The target is the acid stress chaperone HdeA from Shigella flexneri.

Target sequence: ADAQKAADNKKPVNSWTCEDFLAVDESFQPTAVGFAEALNNKDKPEDAVLDVQGIATVTPAIVQACTQDKQANFKDKVKGEWDKIKKDM

Starting antibody Fv, with its heavy (HC) and light (LC) chains each numbered sequentially: VH: EVQLVQSGAEVKKPGESLKISCKGSGYLSTFGFLGWVRQMPGKGLEWMGIINLEESRTRYSPSFQGQVTISADKSITTAYLQWSSLKASDTAMYYCARQLGKIAIDYWGQGTLVTVSS VL: DIVMTQTPLSSPVTLGQPASISCRSSQSLVDESGNSALSWLQQRPGQPPRLLIYDASLRYSGVPDRFSGSGAGTDFTLKISRVEAEDVGVYYCMQTLEKPYTFGGGTKVEIK

A model of the two together, with the target as the first chain:
């Protein structure tokens, strides 16, 4: 079966595994990352700015991390990559 | 598009104070981490510290702890590097840089040359 | 602190020929995600540093494909497949696994 069908059946992004994310066409993977990022950080929406270049840079690193842990929750993987610096501060 | 614009070159005498700035544009303030990097004349790069612009929380390299102050004004997306009493050995180029967590340091300011001499 | 050691200090290269720069860390740079927290920067004469490679092997947007990074853990390599005149400058590796972030000493690439 094709994980693209899970996206076509409107599976909630909060429920995506890394396998679901990796099945998304590469051209839309930054879109999925940006969407998941927005869901993770909705406590101050009036200040939101779309960081297109930052999303483009982070997406390949998330793809690499997801390849190594396909059953992980995708949204948590996105949060985990950003949280690395927050933990260290 | 993300840009980091630093304040202009400075010529100072030992013992004087100095505050230089780095203004960012085009990125989310809630994820804005700006670092400072020193490059002494003819030498390599040295990471000095980082500030979270949203929280104004800082972390310093041990080599620079107590030697400089890193601060920010999040309302104008600006970070600062400050000395209370400059030394001749502070003569260097100072860069600010945008950090995307631990993943990448992807935008660099143009640099601020600080010259400290009698 | 993680010590980053670069070799060679200088790499004079004939135009159009490959260049290879090595970086070694004093401890593993593998993070919780299995990625290596290693970047390569280019500093052309008179310019600020520029990101080329992150996570050891990922090419940053706008960086020509003649630049490639490889390695994991403690041993990393930056390669330029065909050196061009614009590639003259100093190349630095940088670890971002833990603070303080640290740089290698730099490798000067120049045309001979």
């Amino acid at each position: 079966a094709d994980a693209q069908k899970a996206a076509d059946n409107k599976k909630p992004v909060n429920s995506w595994t890394c396998e679901d994310f990796l099945a998304v066409d590469e051209s839309f993977q930054p879109t999925a990352v940006g969407f998941a990022e927005a869901l993770n950080n909705k406590d101050k929406p009036e200040d939101a700015v779309l960081d297109v270049q930052g999303i483009a840079t982070v997406t390949p690193a998330i793809v690499q991390a997801c390849t190594q842990d396909k059953q992980a929750n995708f949204k948590d993987k996105v949060k985990g990559e950003w949280d690395k610096i927050k933990k260290d501060m | 598009e993300v840009q980091l614009v630093q304040s202009g070159a400075e010529v100072k005498k030992p013992g004087e104070s100095l505050k230089i700035s780095c203004k960012g544009s085009g990125y989310l303030s809630t994820f804005g981490f700006l670092g400072w990097v020193r490059q002494m004349p003819g030498k390599g790069l040295e990471w000095m510290g980082i500030i979270n612009l949203e929280e104004s929380r800082t972390r310093y390299s041990p080599s620079f702890q107590g030697q400089v102050t890193i601060s920010a004004d999040k309302s104008i997306t600006t970070a600062y590097l400050q000395w209370s009493s400059l030394k001749a050995s502070d003569t260097a180029m100072y860069y600010c840089a945008r950090q995307l967590g631990k993943i990448a340091i992807d935008y660099w300011g143009q640099g601020t040359l600080v010259t400290v001499s009698s | 602190d993680i010590v980053m050691t670069q070799t060679p200090l200088s790499s004079p290269v004939t135009l159009g020929q490959p260049a290879s720069i090595s970086c070694r860390s004093s401890q593993s740079l593998v993070d919780e995600s299995g990625n290596s927290a290693l970047s390569w920067l280019q500093q052309r004469p008179g310019q600020p540093p520029r990101l080329l490679i992150y996570d050891a092997s990922l090419r940053y947007s706008g960086v020509p494909d003649r630049f490639s990074g490889s390695g994991a853990g403690t041993d990393f390599t930056l390669k330029i497949s065909r050196v061009e005149a614009e590639d003259v400058g100093v190349y630095y590796c940088m670890q971002t696994l833990e603070k303080p972030y640290t740089f290698g000493g730099g490798t000067k690439v120049e045309i001979k």

All structures and binding effects described here are computed, and none has been measured.

## Mutant 1

HC R98K/L100N/G101N with LC D55F is predicted to bind far more weakly than the starting design, which remains the baseline. Originally, HC R98 forms a salt bridge with target D51, and HC L100 rests against target G54, T57 and W82. Polar asparagine may suit that patch poorly, but the mutant cannot be placed reliably, and no single mutation can be blamed.

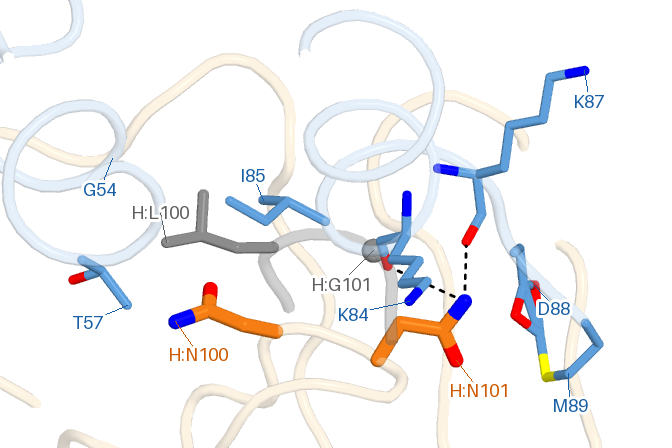
HC L100N/G101N near target G54, T57 and I85, with old side chains gray, new ones orange and target residues blue. Here and below, any dashes link polar atoms that lie close in one sampled model; the text follows the consensus of the predictions, so the two can differ.

## Mutant 2

LC S33N is expected to help and becomes the baseline. Serine hydrogen-bonds to target E81 and K84, whereas asparagine keeps the E81 bond and reaches target A65. The longer amide may fit this helical surface better. Elsewhere, HC F33 gains contact with target K86, while HC K102 loses its packing against target D88.

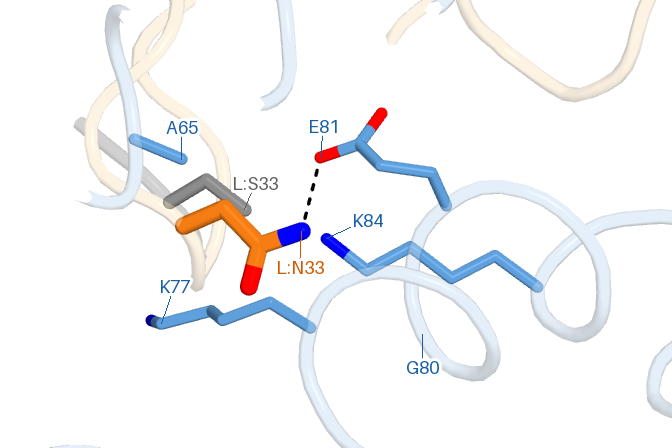
LC S33N beside target A65, E81 and K84.

## Mutant 3

HC T30S/F33L with LC L58R/K99H is predicted to bind slightly more tightly, and all four mutations are kept. LC H99 lies against target M89 and hydrogen-bonds to its backbone, where lysine only grazed it. HC L33 retains target K86 and M89 but loses I85, and LC R58 retains target P60 but loses A61. The binder also shifts, so credit cannot be assigned.

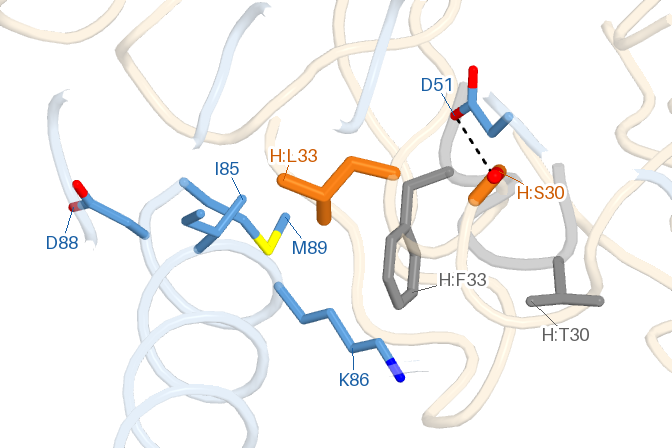
HC T30S/F33L with target D51, I85, K86 and M89.

## Mutant 4

LC H99N/Y101R is expected to help slightly and is carried forward. Asparagine preserves the hydrogen bond to the target M89 backbone but gives up histidine's packing. Arginine, like the tyrosine before it, only brushes that residue, while HC R57 regains contact with it. These contacts do not clearly explain the gain.

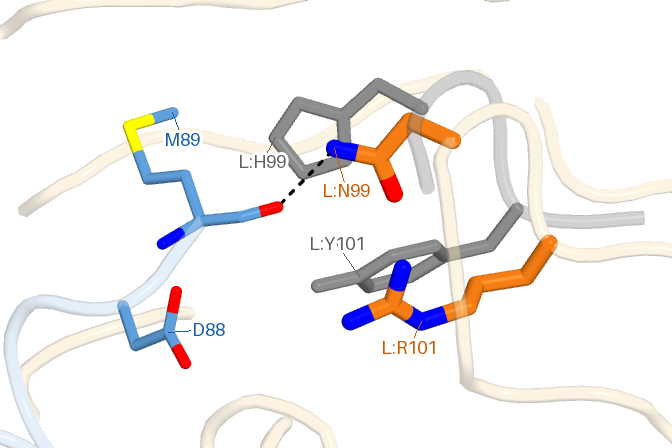
LC H99N/Y101R near target D88 and M89.

## Mutant 5

Weaker binding is predicted for HC R59Y/D106Y with LC N33Q/Y60Q, so the baseline stands. HC Y106 gains contacts with target D51, Q53 and G54, but neighbouring HC Y107 loses D51, suggesting that the tyrosines compete. HC Y59 and LC Q33 largely withdraw from target M89 and Q64, respectively. LC Q60 trades packing against target Q53 for a hydrogen bond to T57.

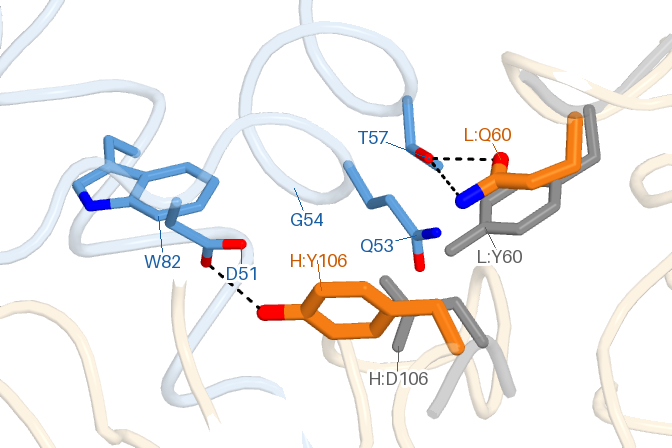
HC D106Y and LC Y60Q with target D51, Q53, G54 and T57.

## Mutant 6

HC F31V leaves predicted binding about the same and is not kept. Although phenylalanine touches target E37 and N41 in the starting design, it has no stable partner in the baseline. Neither does valine, which probably explains the tolerance.

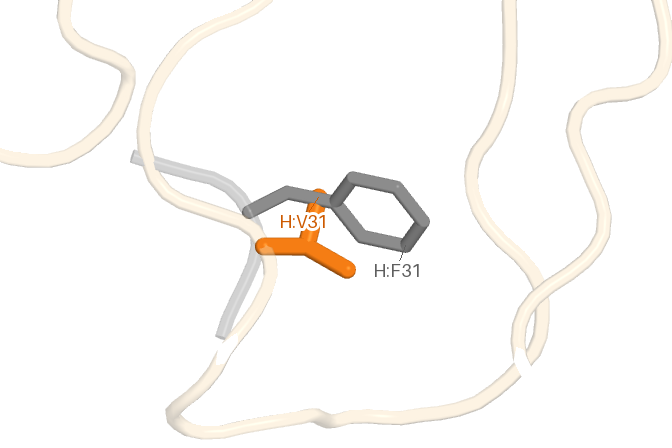
HC F31V, with no target residue near enough to be drawn.

## Mutant 7

LC N33Y is expected to hurt, and asparagine stays. The backbone hydrogen bond to target Q64 survives, but packing against that residue gives way to a hydrogen bond with target K84. HC R57 also loses target M89. The bulky ring may fit less well, and a bond to a flexible lysine may offer little compensation.

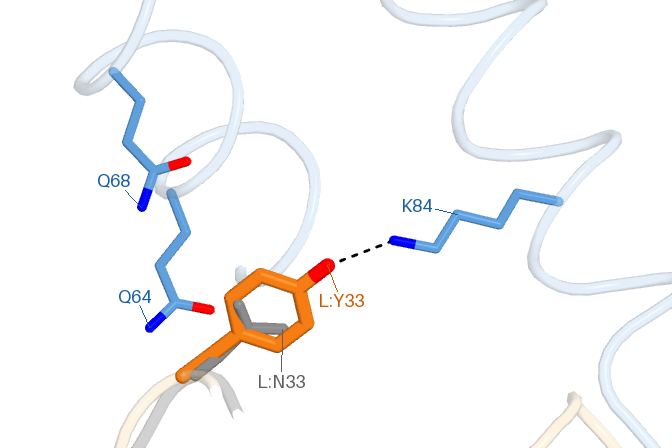
LC N33Y beside target Q64, Q68 and K84.

## Mutant 8

HC G101H with LC Y60H is predicted to bind far more weakly and is discarded. In the baseline, HC G101 makes a backbone-to-backbone hydrogen bond with target I85, and LC Y60 leans against target Q53. The mutant yields no reliable complex. As in mutant 1, replacing glycine may crowd or stiffen the loop, though neither mutant isolates that change.

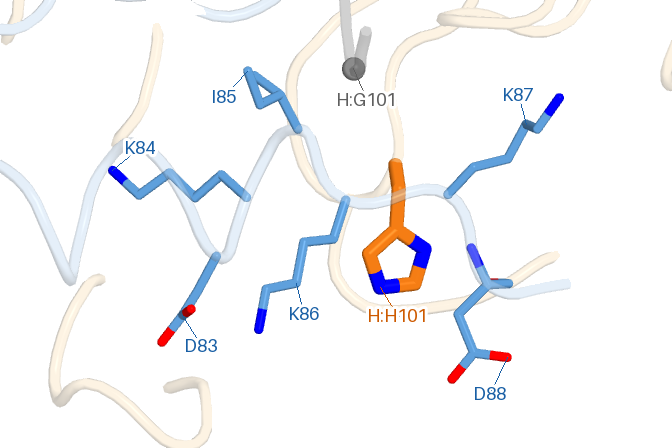
HC G101H alongside target residues D83 to D88.

## Mutant 9

Tighter binding is predicted for LC N99H, which becomes the baseline. The restored histidine packs against target M89 and hydrogen-bonds to the backbone of D88 instead of M89. HC N52, R59 and Q99 gain bonds to the target backbone at K86, M89 and D88, respectively, although HC L100 and G101 lose contacts with target I85. The ring may help seat the target's C-terminal tail. This design differs from mutant 3 only by LC Y101R, so that arginine, now paired with target D88, also appears to help.

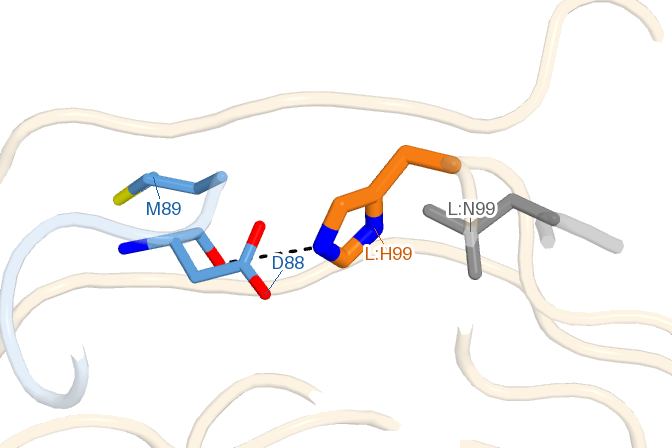
LC N99H next to target D88 and M89.

## Mutant 10

HC R98K/Y107K is expected to make little difference, and the baseline is retained. HC K98 preserves the salt bridge with target D51, suggesting that either positive side chain can serve. HC K107 exchanges tyrosine's contacts with target D51 for a hydrogen bond to Q53.

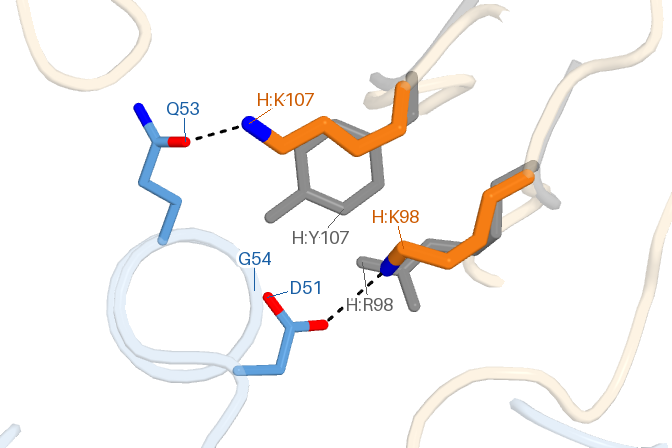
HC R98K/Y107K with target D51, Q53 and G54.

## Mutant 11

With LC N33H, predicted binding is essentially unchanged, so asparagine remains. Histidine keeps the hydrogen bond to target Q64, which uses the binder's backbone, and adds packing there. Gains around target I85 may offset bonds lost along the target's tail.

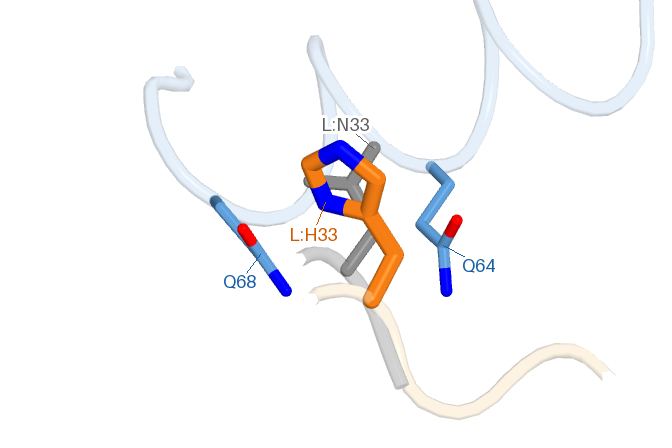
LC N33H beside target Q64 and Q68.

## Mutant 12

HC L100H is predicted to bind more weakly and is dropped. Leucine nestles against target T57, V58 and W82. Histidine keeps W82, reaches I85 and hydrogen-bonds to T57 and the G54 backbone, but loses V58. This largely hydrophobic patch plausibly prefers a nonpolar side chain, since new hydrogen bonds need not repay the cost of burying a polar ring.

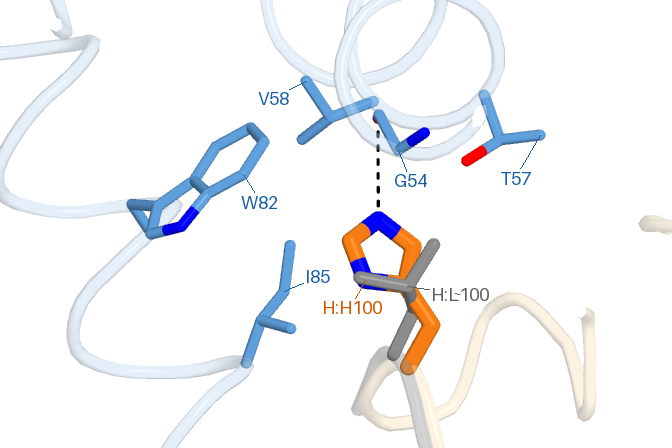
HC L100H among target G54, T57, V58, W82 and I85.

## Mutant 13

HC L100F/Y107L is predicted to bind about as tightly as the baseline, which stays. Phenylalanine retains target T57, V58 and W82 and adds G54 and I85, consistent with a nonpolar preference. HC L107 loses tyrosine's hold on target D51. The mutations may each be neutral or may cancel.

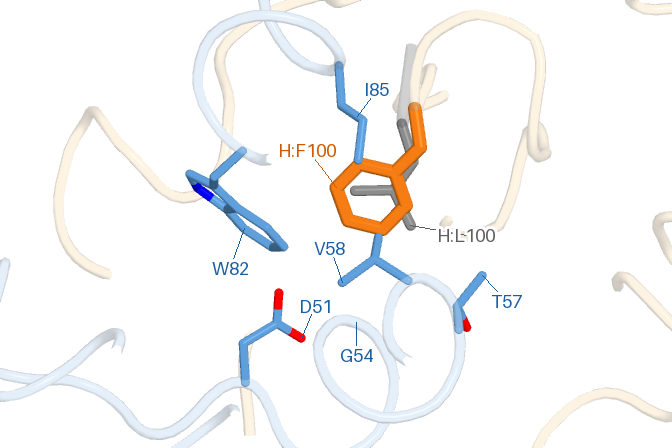
HC L100F among target G54, T57, V58, W82 and I85.

## Mutant 14

HC I103L with LC R58I is expected to hurt and is not adopted. HC L103 keeps target V58 and adds T57 and A61, while LC I58 still touches target P60. These local contacts do not explain the decline, though HC L100 loses target V58, and HC R59 and LC H99 lose hydrogen bonds to the target's tail.

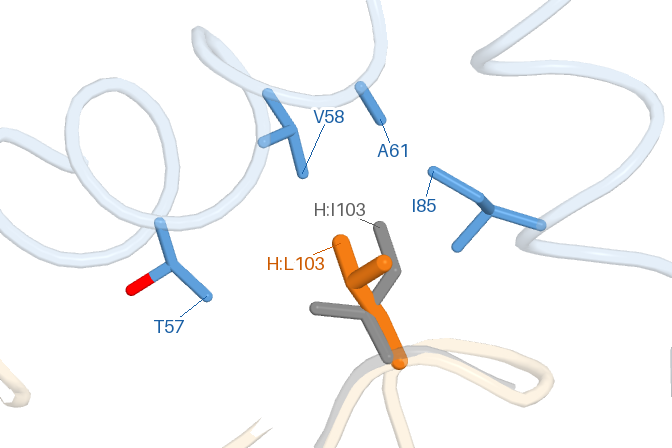
HC I103L near target T57, V58, A61 and I85.

## Mutant 15

For HC S29H/R98H/Y107R with LC H99N, the prediction is weaker binding, leaving the baseline in place. HC H98 loses the salt bridge to target D51, which HC R107 takes over, and HC H29 gains contacts with target E37 and W82. LC N99 gives up packing against target M89, and LC R101 loses its salt bridge to target D88. A looser hold on the tail would agree with mutant 9, but the four effects cannot be separated.

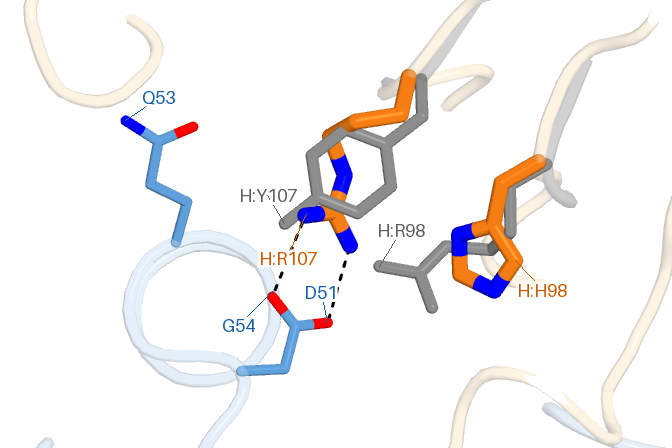
HC R98H/Y107R with target D51, Q53 and G54.

## What the predictions favor

The best design is mutant 9, carrying HC T30S/F33L and LC S33N/L58R/K99H/Y101R. It is predicted to bind far more tightly than the starting design, with a confidently modelled interface.

Final sequence: VH: EVQLVQSGAEVKKPGESLKISCKGSGYLSSFGLLGWVRQMPGKGLEWMGIINLEESRTRYSPSFQGQVTISADKSITTAYLQWSSLKASDTAMYYCARQLGKIAIDYWGQGTLVTVSS VL: DIVMTQTPLSSPVTLGQPASISCRSSQSLVDENGNSALSWLQQRPGQPPRLLIYDASRRYSGVPDRFSGSGAGTDFTLKISRVEAEDVGVYYCMQTLEHPRTFGGGTKVEIK

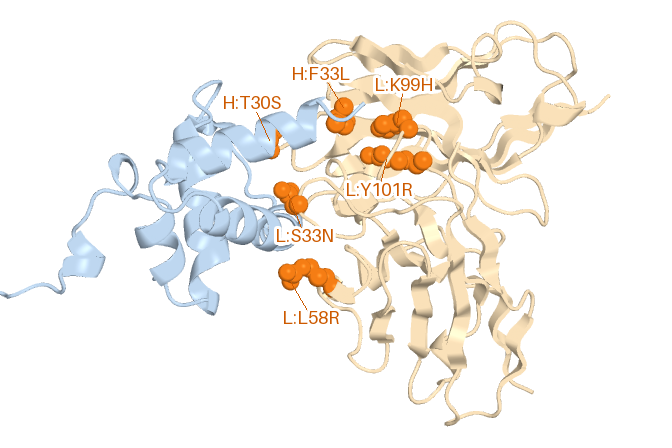
The final complex, with the target pale blue, the binder pale orange and side chains that differ from the start as orange spheres.

The predictions favor a binder that holds the target's tail, K86 to M89, through both packing and backbone hydrogen bonds. Histidine is preferred to asparagine at LC 99, and arginine at LC 101 complements target D88, as does HC K102. HC L33, I50, R57 and R59 surround target M89.

The target patch of T57, V58 and W82 appears to need a nonpolar residue at HC 100, leucine or possibly phenylalanine, with HC I103 alongside. Target D51 is matched by a positive side chain at HC 98. At LC 33, near target Q64, asparagine or histidine is favored over serine or tyrosine.

The predictions argue against histidine at HC 100 and, less certainly, against replacing HC G101 or combining HC I103L with LC R58I. Added contacts alone are a poor guide, since several mutants gain them while loosening their hold on the tail and are predicted to bind no more tightly.